# Nanobody Substitutions Against a Steroid Delta-Isomerase

The target is steroid delta-isomerase from *Rhodococcus*; the sequence shown may be one domain of it.

Target sequence: MASPEEMRAVVERYLSLLEKGTGADIAALYAEDGRAEDPVGSPPKVGRAALEEFYNRAASMDNSTELLVLRIAGNEAAAHFSVVSKAGDTTYRSAPIDTFRFNDAGEIVELRAYWAPSDMTVS

Starting nanobody, the first template, numbered sequentially along the chain: QVQLQESGGGLVQAGGSLRLSCAASGRTKGILVMGWFRQAPGKEREFVAAIKRLDGRTYDADSVKGRFAISRDNAKNTVYLQMNSLKPEDTAVYYCAASRRNRPFRSESEVDYWGQGTQVTVSS

Folding the sequences together gives this model.
């Protein structure tokens, strides 16, 4: 089972990579058949190719992230964090809650992101 | 595109010590495991040691346990292999290896980047 220390390190690296990484870097945190449902209720992105494509789009923005709350239990983590994304003159602000489930090697096997368009502010 | 550069190889007498270094350059942010394989003359390349970037956990092959120690300097993107109590059987080309996956390699097929290799020769 992954240690709480490793799970925390992976969550922190995930947020750091959203700021200054590539989609490939983010996808590499996942197991080969790992999945992301972001937001919950949307079609999941499954496997490293789909995850890389999804995260390349996210990483193309000028993102700033801050971890607000992190809780770890069993082989899972729940994180509340802020994201400020800039595209041109537009600023997007959100504070999703993500859950992460890990395998014994410390890879993300499933990520679920809780947010809706009404949670995002645009200025 | 990651480049791995080994150094520290050479000739040493049995019972001696040697320290190998491997510096990673290029797009290194995605590297999550670094380590060492070796290939003796006439043998297949075999795992020696690995270290995970995120938590520093180390893994050693049974043949080197207690004699070799892997360590890291994340700020320099560098790993080290301290080799003590060297035996003639440790003579090999030592290759730095790196992986983008957050788990230690078990075989060559799990390695994403290789160094050029550095010769270690242990004389009797």
């Amino acid at each position: 089972m992954a240690s709480p220390e490793e799970m925390r390190a992976v969550v922190e690296r995930y947020l750091s990579l959203l700021e200054k990484g590539t989609g490939a870097d983010i996808a590499a945190l996942y197991a080969e058949d790992g999945r992301a449902e972001d937001p919950v209720g949307s079609p999941p992105k499954v496997g490293r190719a789909a995850l890389e494509e999804f995260y390349n789009r996210a990483a193309s923005m000028d993102n700033s992230t801050e971890l607000l709350v992190l809780r770890i239990a069993g082989n899972e983590a729940a994180a509340h964090f802020s994201v400020v994304s800039k595209a041109g003159d537009t600023t997007y602000r959100s504070a999703p809650i993500d859950t992460f489930r890990f395998n014994d090697a410390g890879e993300i096997v499933e990520l679920r992101a809780y947010w809706a368009p009404s949670d995002m502010t645009v200025s | 595109q990651v480049q791995l550069q080994e150094s520290g190889g050479g000739l040493v007498q049995a019972g001696g010590s040697l320290r190998l270094s491997c510096a990673a350059s290029g797009r290194t942010k995605g590297i999550l495991v670094m380590g060492w394989f070796r290939q003796a003359p006439g043998k297949e390349r075999e795992f020696v040691a690995a270290i995970k970037r995120l938590d520093g956990r180390t893994y050693d092959a049974d043949s080197v346990k207690g004699r070799f120690a892997i360590s890291r300097d994340n700020a320099k993107n560098t790993v080290y292999l301290q080799m003590n109590s060297l035996k003639p059987e440790d003579t090999a080309v030592y290759y730095c290896a790196a992986s983008r996956r957050n788990r230690p390699f078990r075989s060559e097929s799990e390695v994403d980047y290789w160094g050029q290799g550095t010769q270690v020769t242990v004389s009797s």

Every structure and every binding outcome described here was computed by a structure prediction model; none was measured in an assay.

## 1. R101S

The first candidate carried a single substitution in CDR3, R101S. It was predicted to diminish binding, so the starting design remained the template.

In the template, R101 lay against R48, a residue on one of the target's helices. The two side chains carry the same charge, which on its own would argue against arginine here. Serine, however, is much shorter, and the model could not place it reliably against the target. The likely cost was the contact surface that the long arginine side chain had supplied, which seems to have mattered more than relief from the like charge.

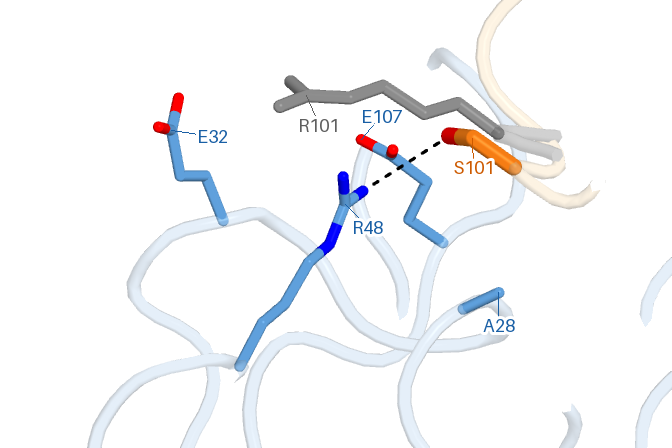
Close-up of R101S, with the old side chain in gray, the new one in orange and target residues in blue, including R48 and E107. Each close-up shows one of several predicted models, with close polar atoms joined by dashes; a bond that most other predictions lack is treated as absent in the text.

## 2. K29D and N102L

This candidate combined K29D in CDR1 with N102L in CDR3. Predicted affinity increased, and the pair was carried forward as the new template.

N102 had hydrogen-bonded to E6 and to the backbone of G106 on the target. L102 gave up both bonds and packed instead on V10, L29 and E107. At position 29, the binder's backbone kept its hydrogen bond to R13, but the lysine side chain's bond to the backbone of K20 was gone. A plausible reason for the gain is that leucine offers a nonpolar side chain to the nonpolar V10 and L29. Because the two substitutions arrived together, neither can be given the credit.

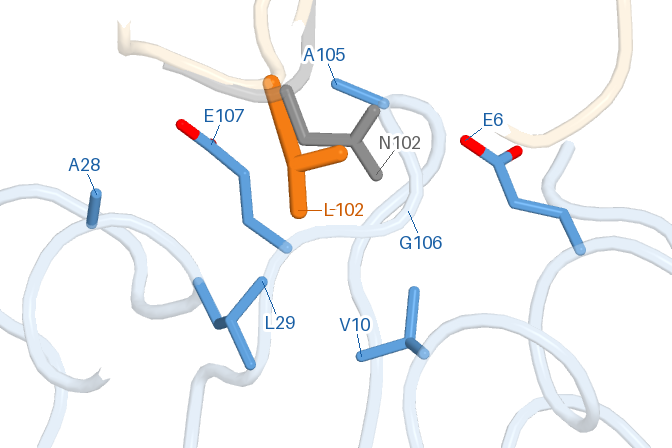
Close-up of N102L, with target residues including E6, V10, L29, G106 and E107.

## 3. K52N, L54F, D55A and L102F

Three substitutions in CDR2, K52N, L54F and D55A, were joined by L102F in CDR3. The candidate was predicted to bind far more weakly, and the template stood.

In the template, K52 formed a salt bridge with E6 and a hydrogen bond to the backbone of A105. L54 packed on A9 and R13, D55 sat against E6 despite their like charges, and L102 covered V10 and L29. None of the four replacements could be placed with confidence. One probable loss is the charge pairing with E6, since asparagine is neutral, but the four effects cannot be separated.

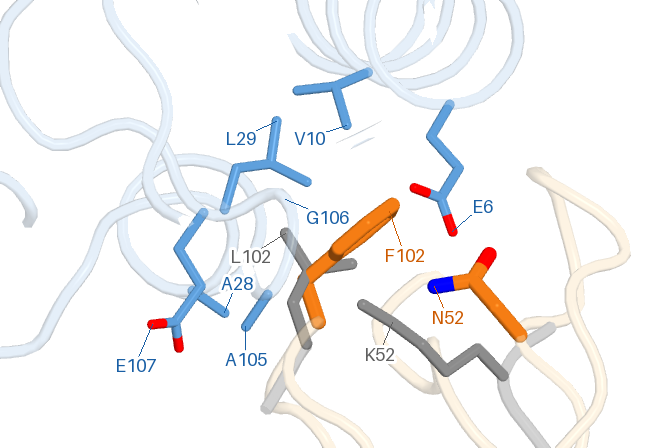
Close-up of L102F and K52N, with target residues including E6, V10, L29, A105 and E107.

## 4. R100K and R101P

Two neighbours in CDR3 changed here, R100K and R101P. Predicted affinity decreased sharply, so neither was kept.

R100 made only light contact with A28, on a target helix, while R101 packed on R48. The model gave no dependable position for either new residue. Proline is compact and uncharged, so it probably could not replace the reach of R101. How much R100K contributed is unknown.

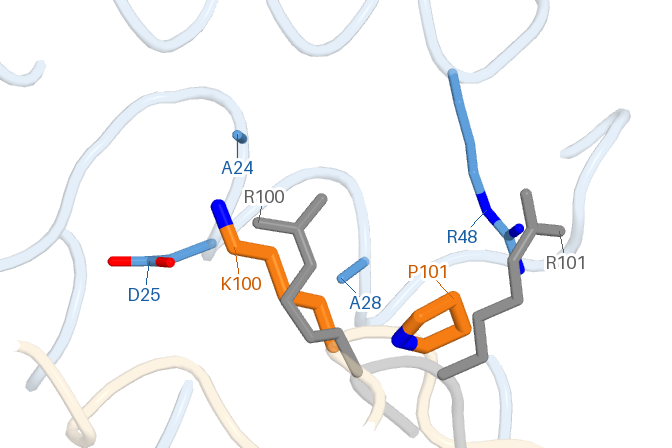
Close-up of R101P and R100K, with target residues A24, D25, A28 and R48.

## 5. R27N, D29E, R101K and L102H

This candidate changed two CDR1 residues, R27N and D29E, and two CDR3 residues, R101K and L102H. It was predicted to diminish binding, and the template was unchanged.

Several contacts looked favourable. E29 kept the backbone hydrogen bond to R13 and added a salt bridge to it, and K101 packed on R48 much as arginine had. H102 hydrogen-bonded to E6, packed on E6, V10 and G106, and formed a backbone-to-backbone hydrogen bond with A28. R103 now packed on E107. What disappeared was the packing of L102 on L29. Histidine is more polar than leucine and may suit this nonpolar patch less well, although the mixture of substitutions leaves that unproven.

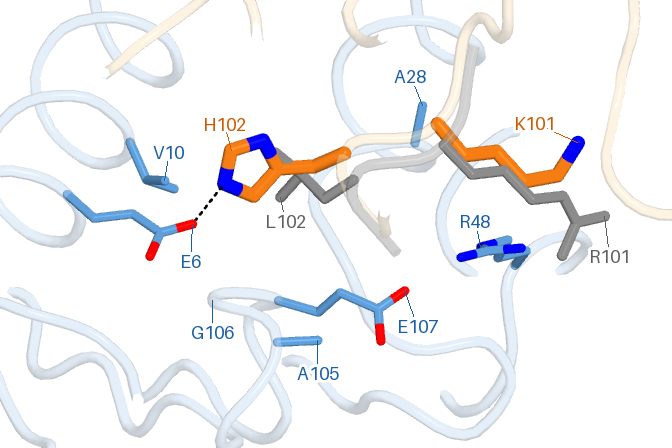
Close-up of L102H and R101K, with target residues including E6, V10, A28, R48 and G106.

## 6. R27K, L54S, R100T and L102I

Here R27K, L54S, R100T and L102I were combined, touching all three CDRs. Predicted binding fell a long way, and the template was retained.

R27 had only brushed T22 and R100 only brushed A28, whereas L54 packed on A9 and R13, and L102 on V10, L29 and E107. All four new side chains lacked a reliable placement. The swap of leucine for small, polar serine at position 54 probably cost nonpolar contact with A9. Whether isoleucine at 102 also did harm cannot be told from this candidate.

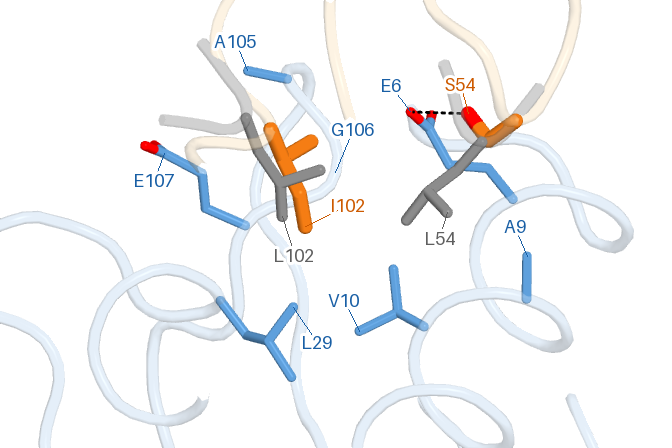
Close-up of L102I and L54S, with target residues including E6, A9, V10, L29 and E107.

## 7. R57Y and L102E

R57Y in CDR2 was paired with L102E in CDR3. The candidate was predicted to bind far less well than the template, which stayed in place.

R57 had formed a salt bridge with E6 and a hydrogen bond to the backbone of D104, in a loop of the target. Neither Y57 nor E102 could be positioned with confidence. At 102, a charged side chain replaced a nonpolar one beside V10 and L29, a likely mismatch. The part played by R57Y remains open.

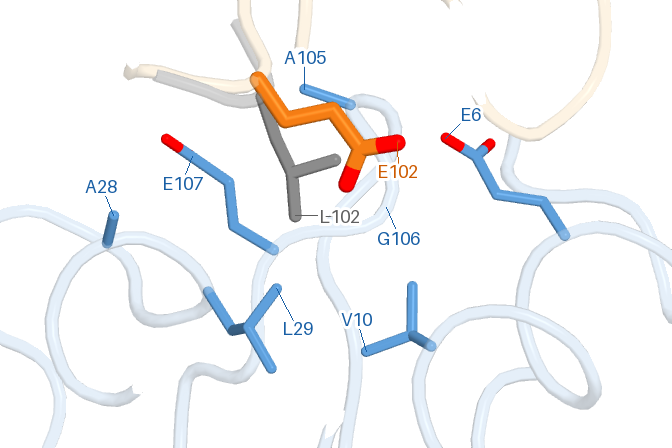
Close-up of L102E, laid onto the earlier design's pose, with target residues including E6, V10, L29 and E107.

## 8. G30W and D55H

The next candidate carried G30W in CDR1 and D55H in CDR2. Together they were predicted to diminish binding severely, and both were dropped.

G30, which has no side chain, sat lightly against R13 and D25. D55 packed on E6 with like charges close together. Replacing D55 removed that repulsion, yet the outcome was still poor and neither new residue was placed reliably. Tryptophan is the bulkiest residue available, so crowding at position 30 is a reasonable suspicion, though not an isolated finding.

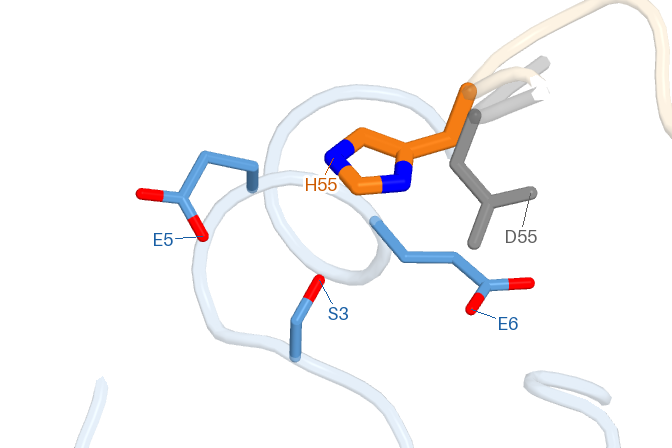
Close-up of D55H, with target residues S3, E5 and E6.

## 9. R100F

A single CDR3 substitution, R100F, was tried. Predicted affinity dropped steeply, and arginine stayed in the template.

The effect belongs to this one position, but the contacts do not account for its size. R100 was modelled as only lightly touching A28, and F100 had no trustworthy placement to compare with it. The result marks the position as sensitive without showing why.

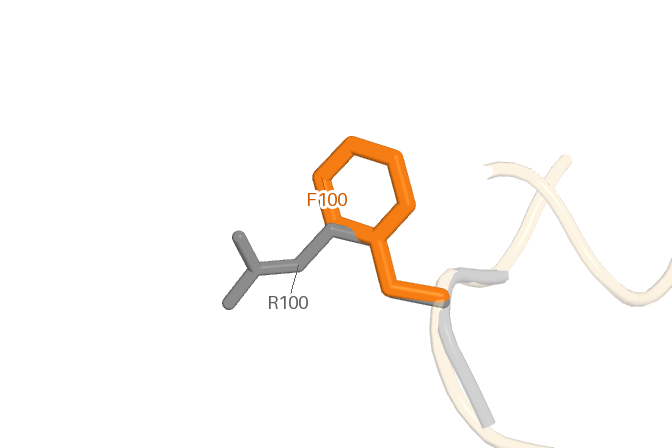
Close-up of R100F, laid onto the earlier design's pose, with no target residue close enough to be drawn.

## 10. G30S, D55V, L102F and R103Y

G30S in CDR1, D55V in CDR2, and L102F and R103Y in CDR3 were tested together. The group was predicted to weaken binding greatly, leaving the template as before.

R103 had packed on A105 and formed a salt bridge with E107, on a strand of the target. Tyrosine has no positive charge to set against that glutamate, which may explain part of the loss. L102 was also replaced, however, and none of the four new residues could be located with confidence, so the blame cannot be divided.

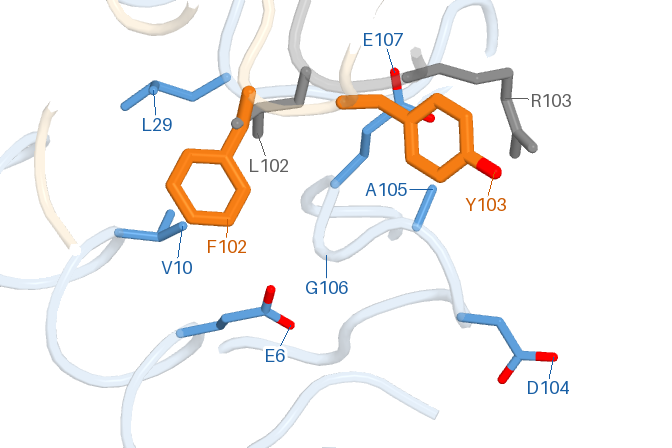
Close-up of L102F and R103Y, with target residues including V10, L29, D104, A105 and E107.

## 11. R53N

This candidate made one CDR2 substitution, R53N. Predicted affinity was essentially unchanged, and the template was not updated.

R53 made no lasting contact with the target, and neither did N53. With nothing gained or lost at the interface, the flat outcome is what one would expect.

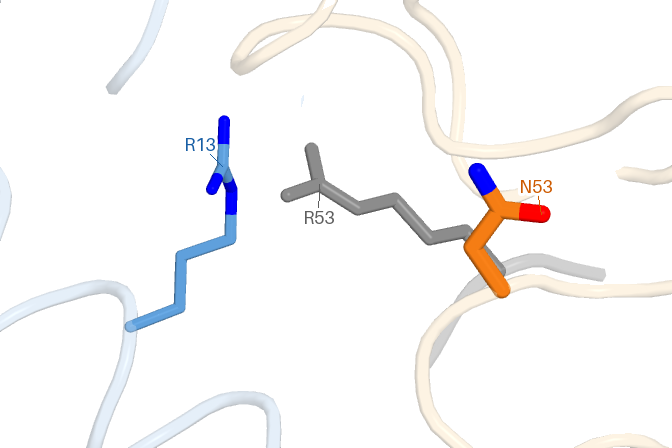
Close-up of R53N, with target residue R13.

## 12. R103K

R103K, alone in CDR3, was next. The model predicted binding about equal to the template's, so arginine was kept.

K103 still packed on A105, but the salt bridge to E107 no longer appeared. Lysine retains the positive charge near that glutamate, which may be why the lost bridge cost so little.

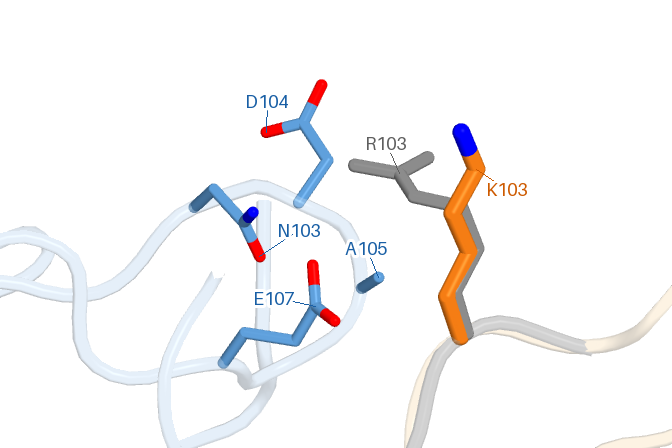
Close-up of R103K, with target residues N103, D104, A105 and E107.

## 13. R57S

One CDR2 substitution, R57S, made up this candidate. It was predicted to boost binding and became part of the template.

On contacts alone this is surprising. R57 had bridged to E6 and hydrogen-bonded to the backbone of D104, while S57 touched nothing steadily. Elsewhere, K52 now packed on E6, and L102 on G106. Since K52 already paired with E6, the second positive charge at 57 may have been dispensable. That would explain a tolerated loss better than it explains a gain.

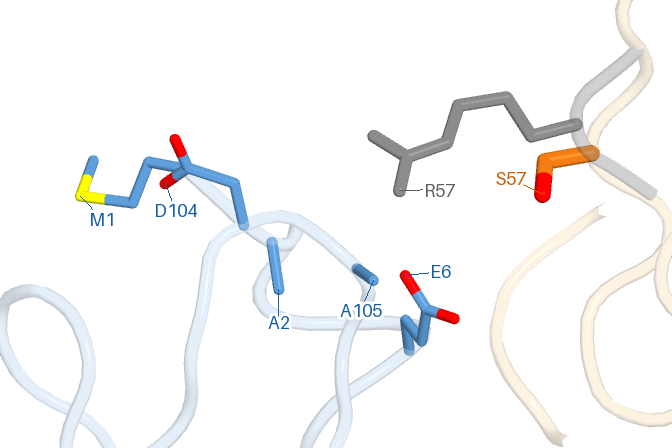
Close-up of R57S, with target residues including E6, D104 and A105.

## 14. D29K, G30S, R53W and D55T

Two CDR1 substitutions, D29K and G30S, came with two in CDR2, R53W and D55T. Predicted affinity increased, and all four were carried forward.

D29K restored the residue of the starting design, and its backbone still hydrogen-bonded to R13. S30 touched R13 and D25 as lightly as glycine had, and W53, like R53, made no steady contact. T55 kept packing on E6 without aspartate's negative charge, so relief of that repulsion is a plausible contributor. Elsewhere, R27 gained a salt bridge with D25 and R103 one with D104, while L32 lost its packing on R13, R100 its salt bridge with D25, and L102 its contact with G106. No single substitution can claim the improvement.

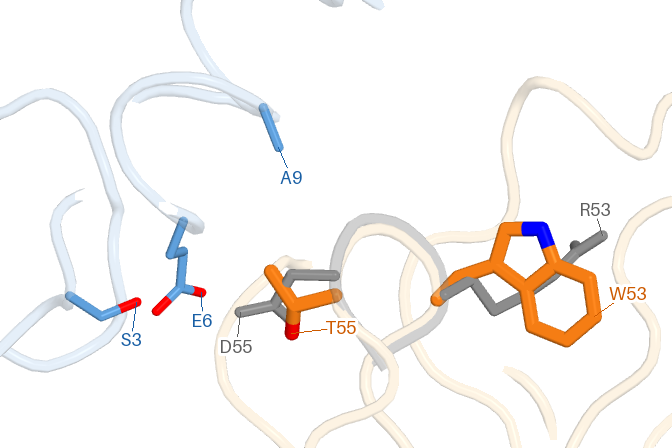
Close-up of D55T and R53W, with target residues S3, E6 and A9.

## 15. L54F, T55I, R101K and R103E

This candidate joined L54F and T55I in CDR2 to R101K and R103E in CDR3. It was predicted to bind far more weakly, and the template survived intact.

R103 now held salt bridges with both D104 and E107. Glutamate at that position would place a negative charge beside two others, a likely source of repulsion. L54, which packed on A9, V10 and R13, was replaced as well, and no new side chain was placed reliably, so the shares remain unknown.

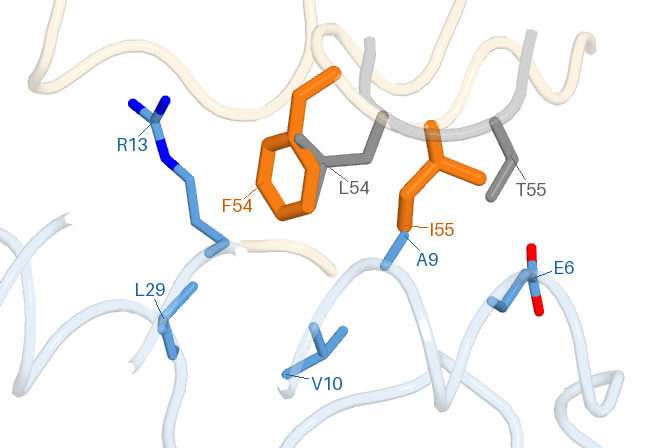
Close-up of L54F and T55I, with target residues E6, A9, V10, R13 and L29.

## 16. L102K

L102K was tested by itself in CDR3. A large fall in predicted affinity followed, and leucine was retained.

L102 packed on V10, L29 and E107. Lysine could in principle have paired with E107, but the model found no dependable position for it. A charged side chain is probably a poor match for V10 and L29, and here no other substitution clouds the result.

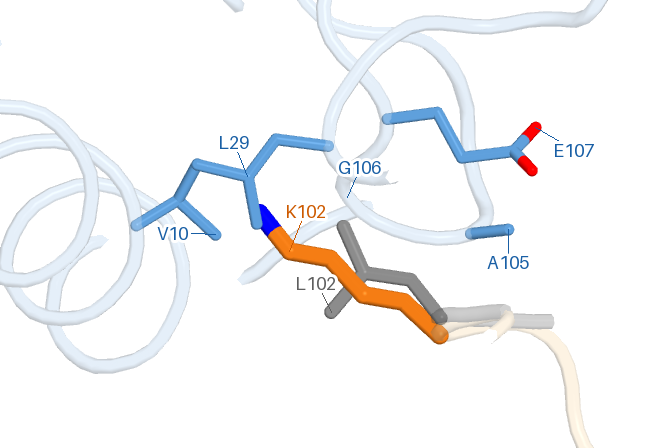
Close-up of L102K, laid onto the earlier design's pose, with target residues V10, L29, A105, G106 and E107.

## 17. R100E and L102V

R100E and L102V were paired in CDR3. Binding was predicted to diminish greatly, and neither substitution was adopted.

Valine is nonpolar like leucine but smaller, so it may have filled less of the space beside V10 and L29. R100E reversed a charge at the same time, and with both new residues poorly placed the two effects cannot be told apart.

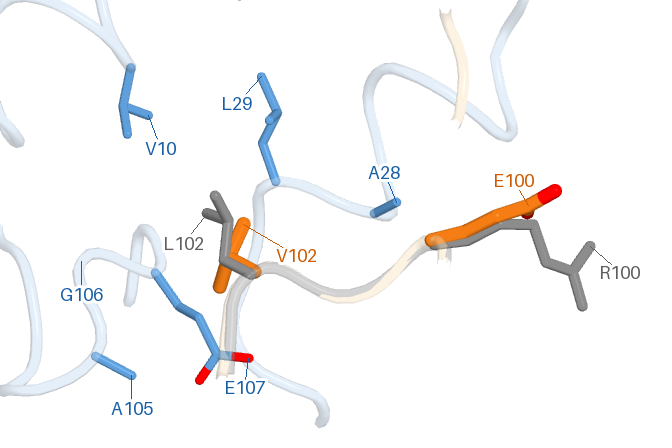
Close-up of L102V and R100E, laid onto the earlier design's pose, with target residues including V10, A28, L29 and E107.

## 18. R27Y, K29R, T55P and R103S

The last candidate combined R27Y and K29R in CDR1, T55P in CDR2 and R103S in CDR3. It was predicted to bind far less well, and the template was left unaltered.

R27 had a salt bridge with D25, and R103 had bridges with D104 and E107. Tyrosine and serine carry no positive charge, so both pairings would be lost, a probable part of the decline. T55 had also packed on E6, and none of the replacements was placed with confidence.

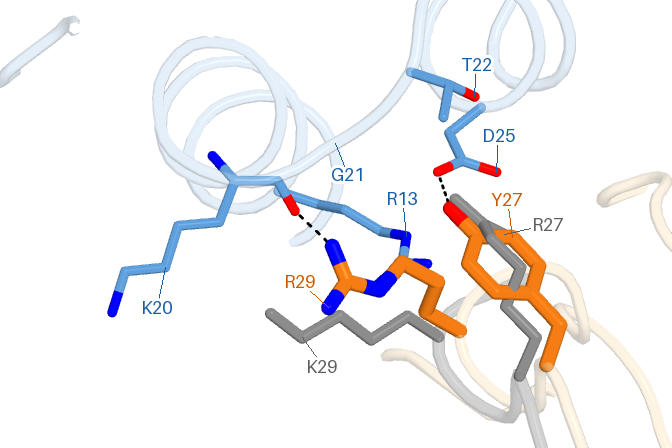
Close-up of K29R and R27Y, with target residues R13, K20, G21, T22 and D25.

## The final design

The best design overall was the candidate from section 14. It differs from the starting nanobody by G30S, R53W, D55T, R57S and N102L, and its predicted affinity is far higher, with moderate confidence in the modelled interface.

Final nanobody: QVQLQESGGGLVQAGGSLRLSCAASGRTKSILVMGWFRQAPGKEREFVAAIKWLTGSTYDADSVKGRFAISRDNAKNTVYLQMNSLKPEDTAVYYCAASRRLRPFRSESEVDYWGQGTQVTVSS

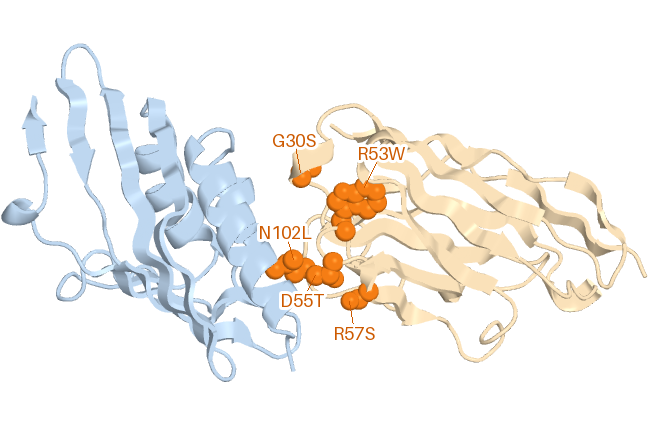
The whole final complex, with the target in pale blue, the binder in pale orange and the side chains that differ from the start as orange spheres.

## What this target wants from a binder

The predictions favor a binder that sets nonpolar side chains against A9, V10 and L29 and positive ones near the surrounding acids, E6, D25, D104 and E107.

Position 102 is the clearest case. Leucine is favored, and lysine alone was heavily penalized. Phenylalanine, histidine, isoleucine, valine and glutamate appeared only in mixtures that lost. L54 plays a similar nonpolar role, with phenylalanine and serine also losing only in company.

Position 103 calls for positive charge: lysine matched arginine, while tyrosine, glutamate and serine all fell within losing groups. K52 and R27 face E6 and D25, and keeping them is sensible, although their replacements were never tested alone. At 101, arginine is favored over serine despite its nearness to R48. Position 100 should stay arginine, since phenylalanine alone was costly, for reasons the contacts do not reveal.

Other positions allow more freedom. Serine at 57 was a gain by itself, and 53 tolerated asparagine. Position 29 contributes a backbone hydrogen bond to R13, and both lysine and aspartate occurred in improving candidates. At 55, threonine avoids placing a negative charge beside E6, but its benefit was never isolated. Serine at 30 belongs to the best design yet also appeared in a losing group, and tryptophan there is best avoided until tested alone.

The main things to avoid are charge at 102, loss or reversal of positive charge at 103, and changes to several contact residues at once, which hide the cause of any result.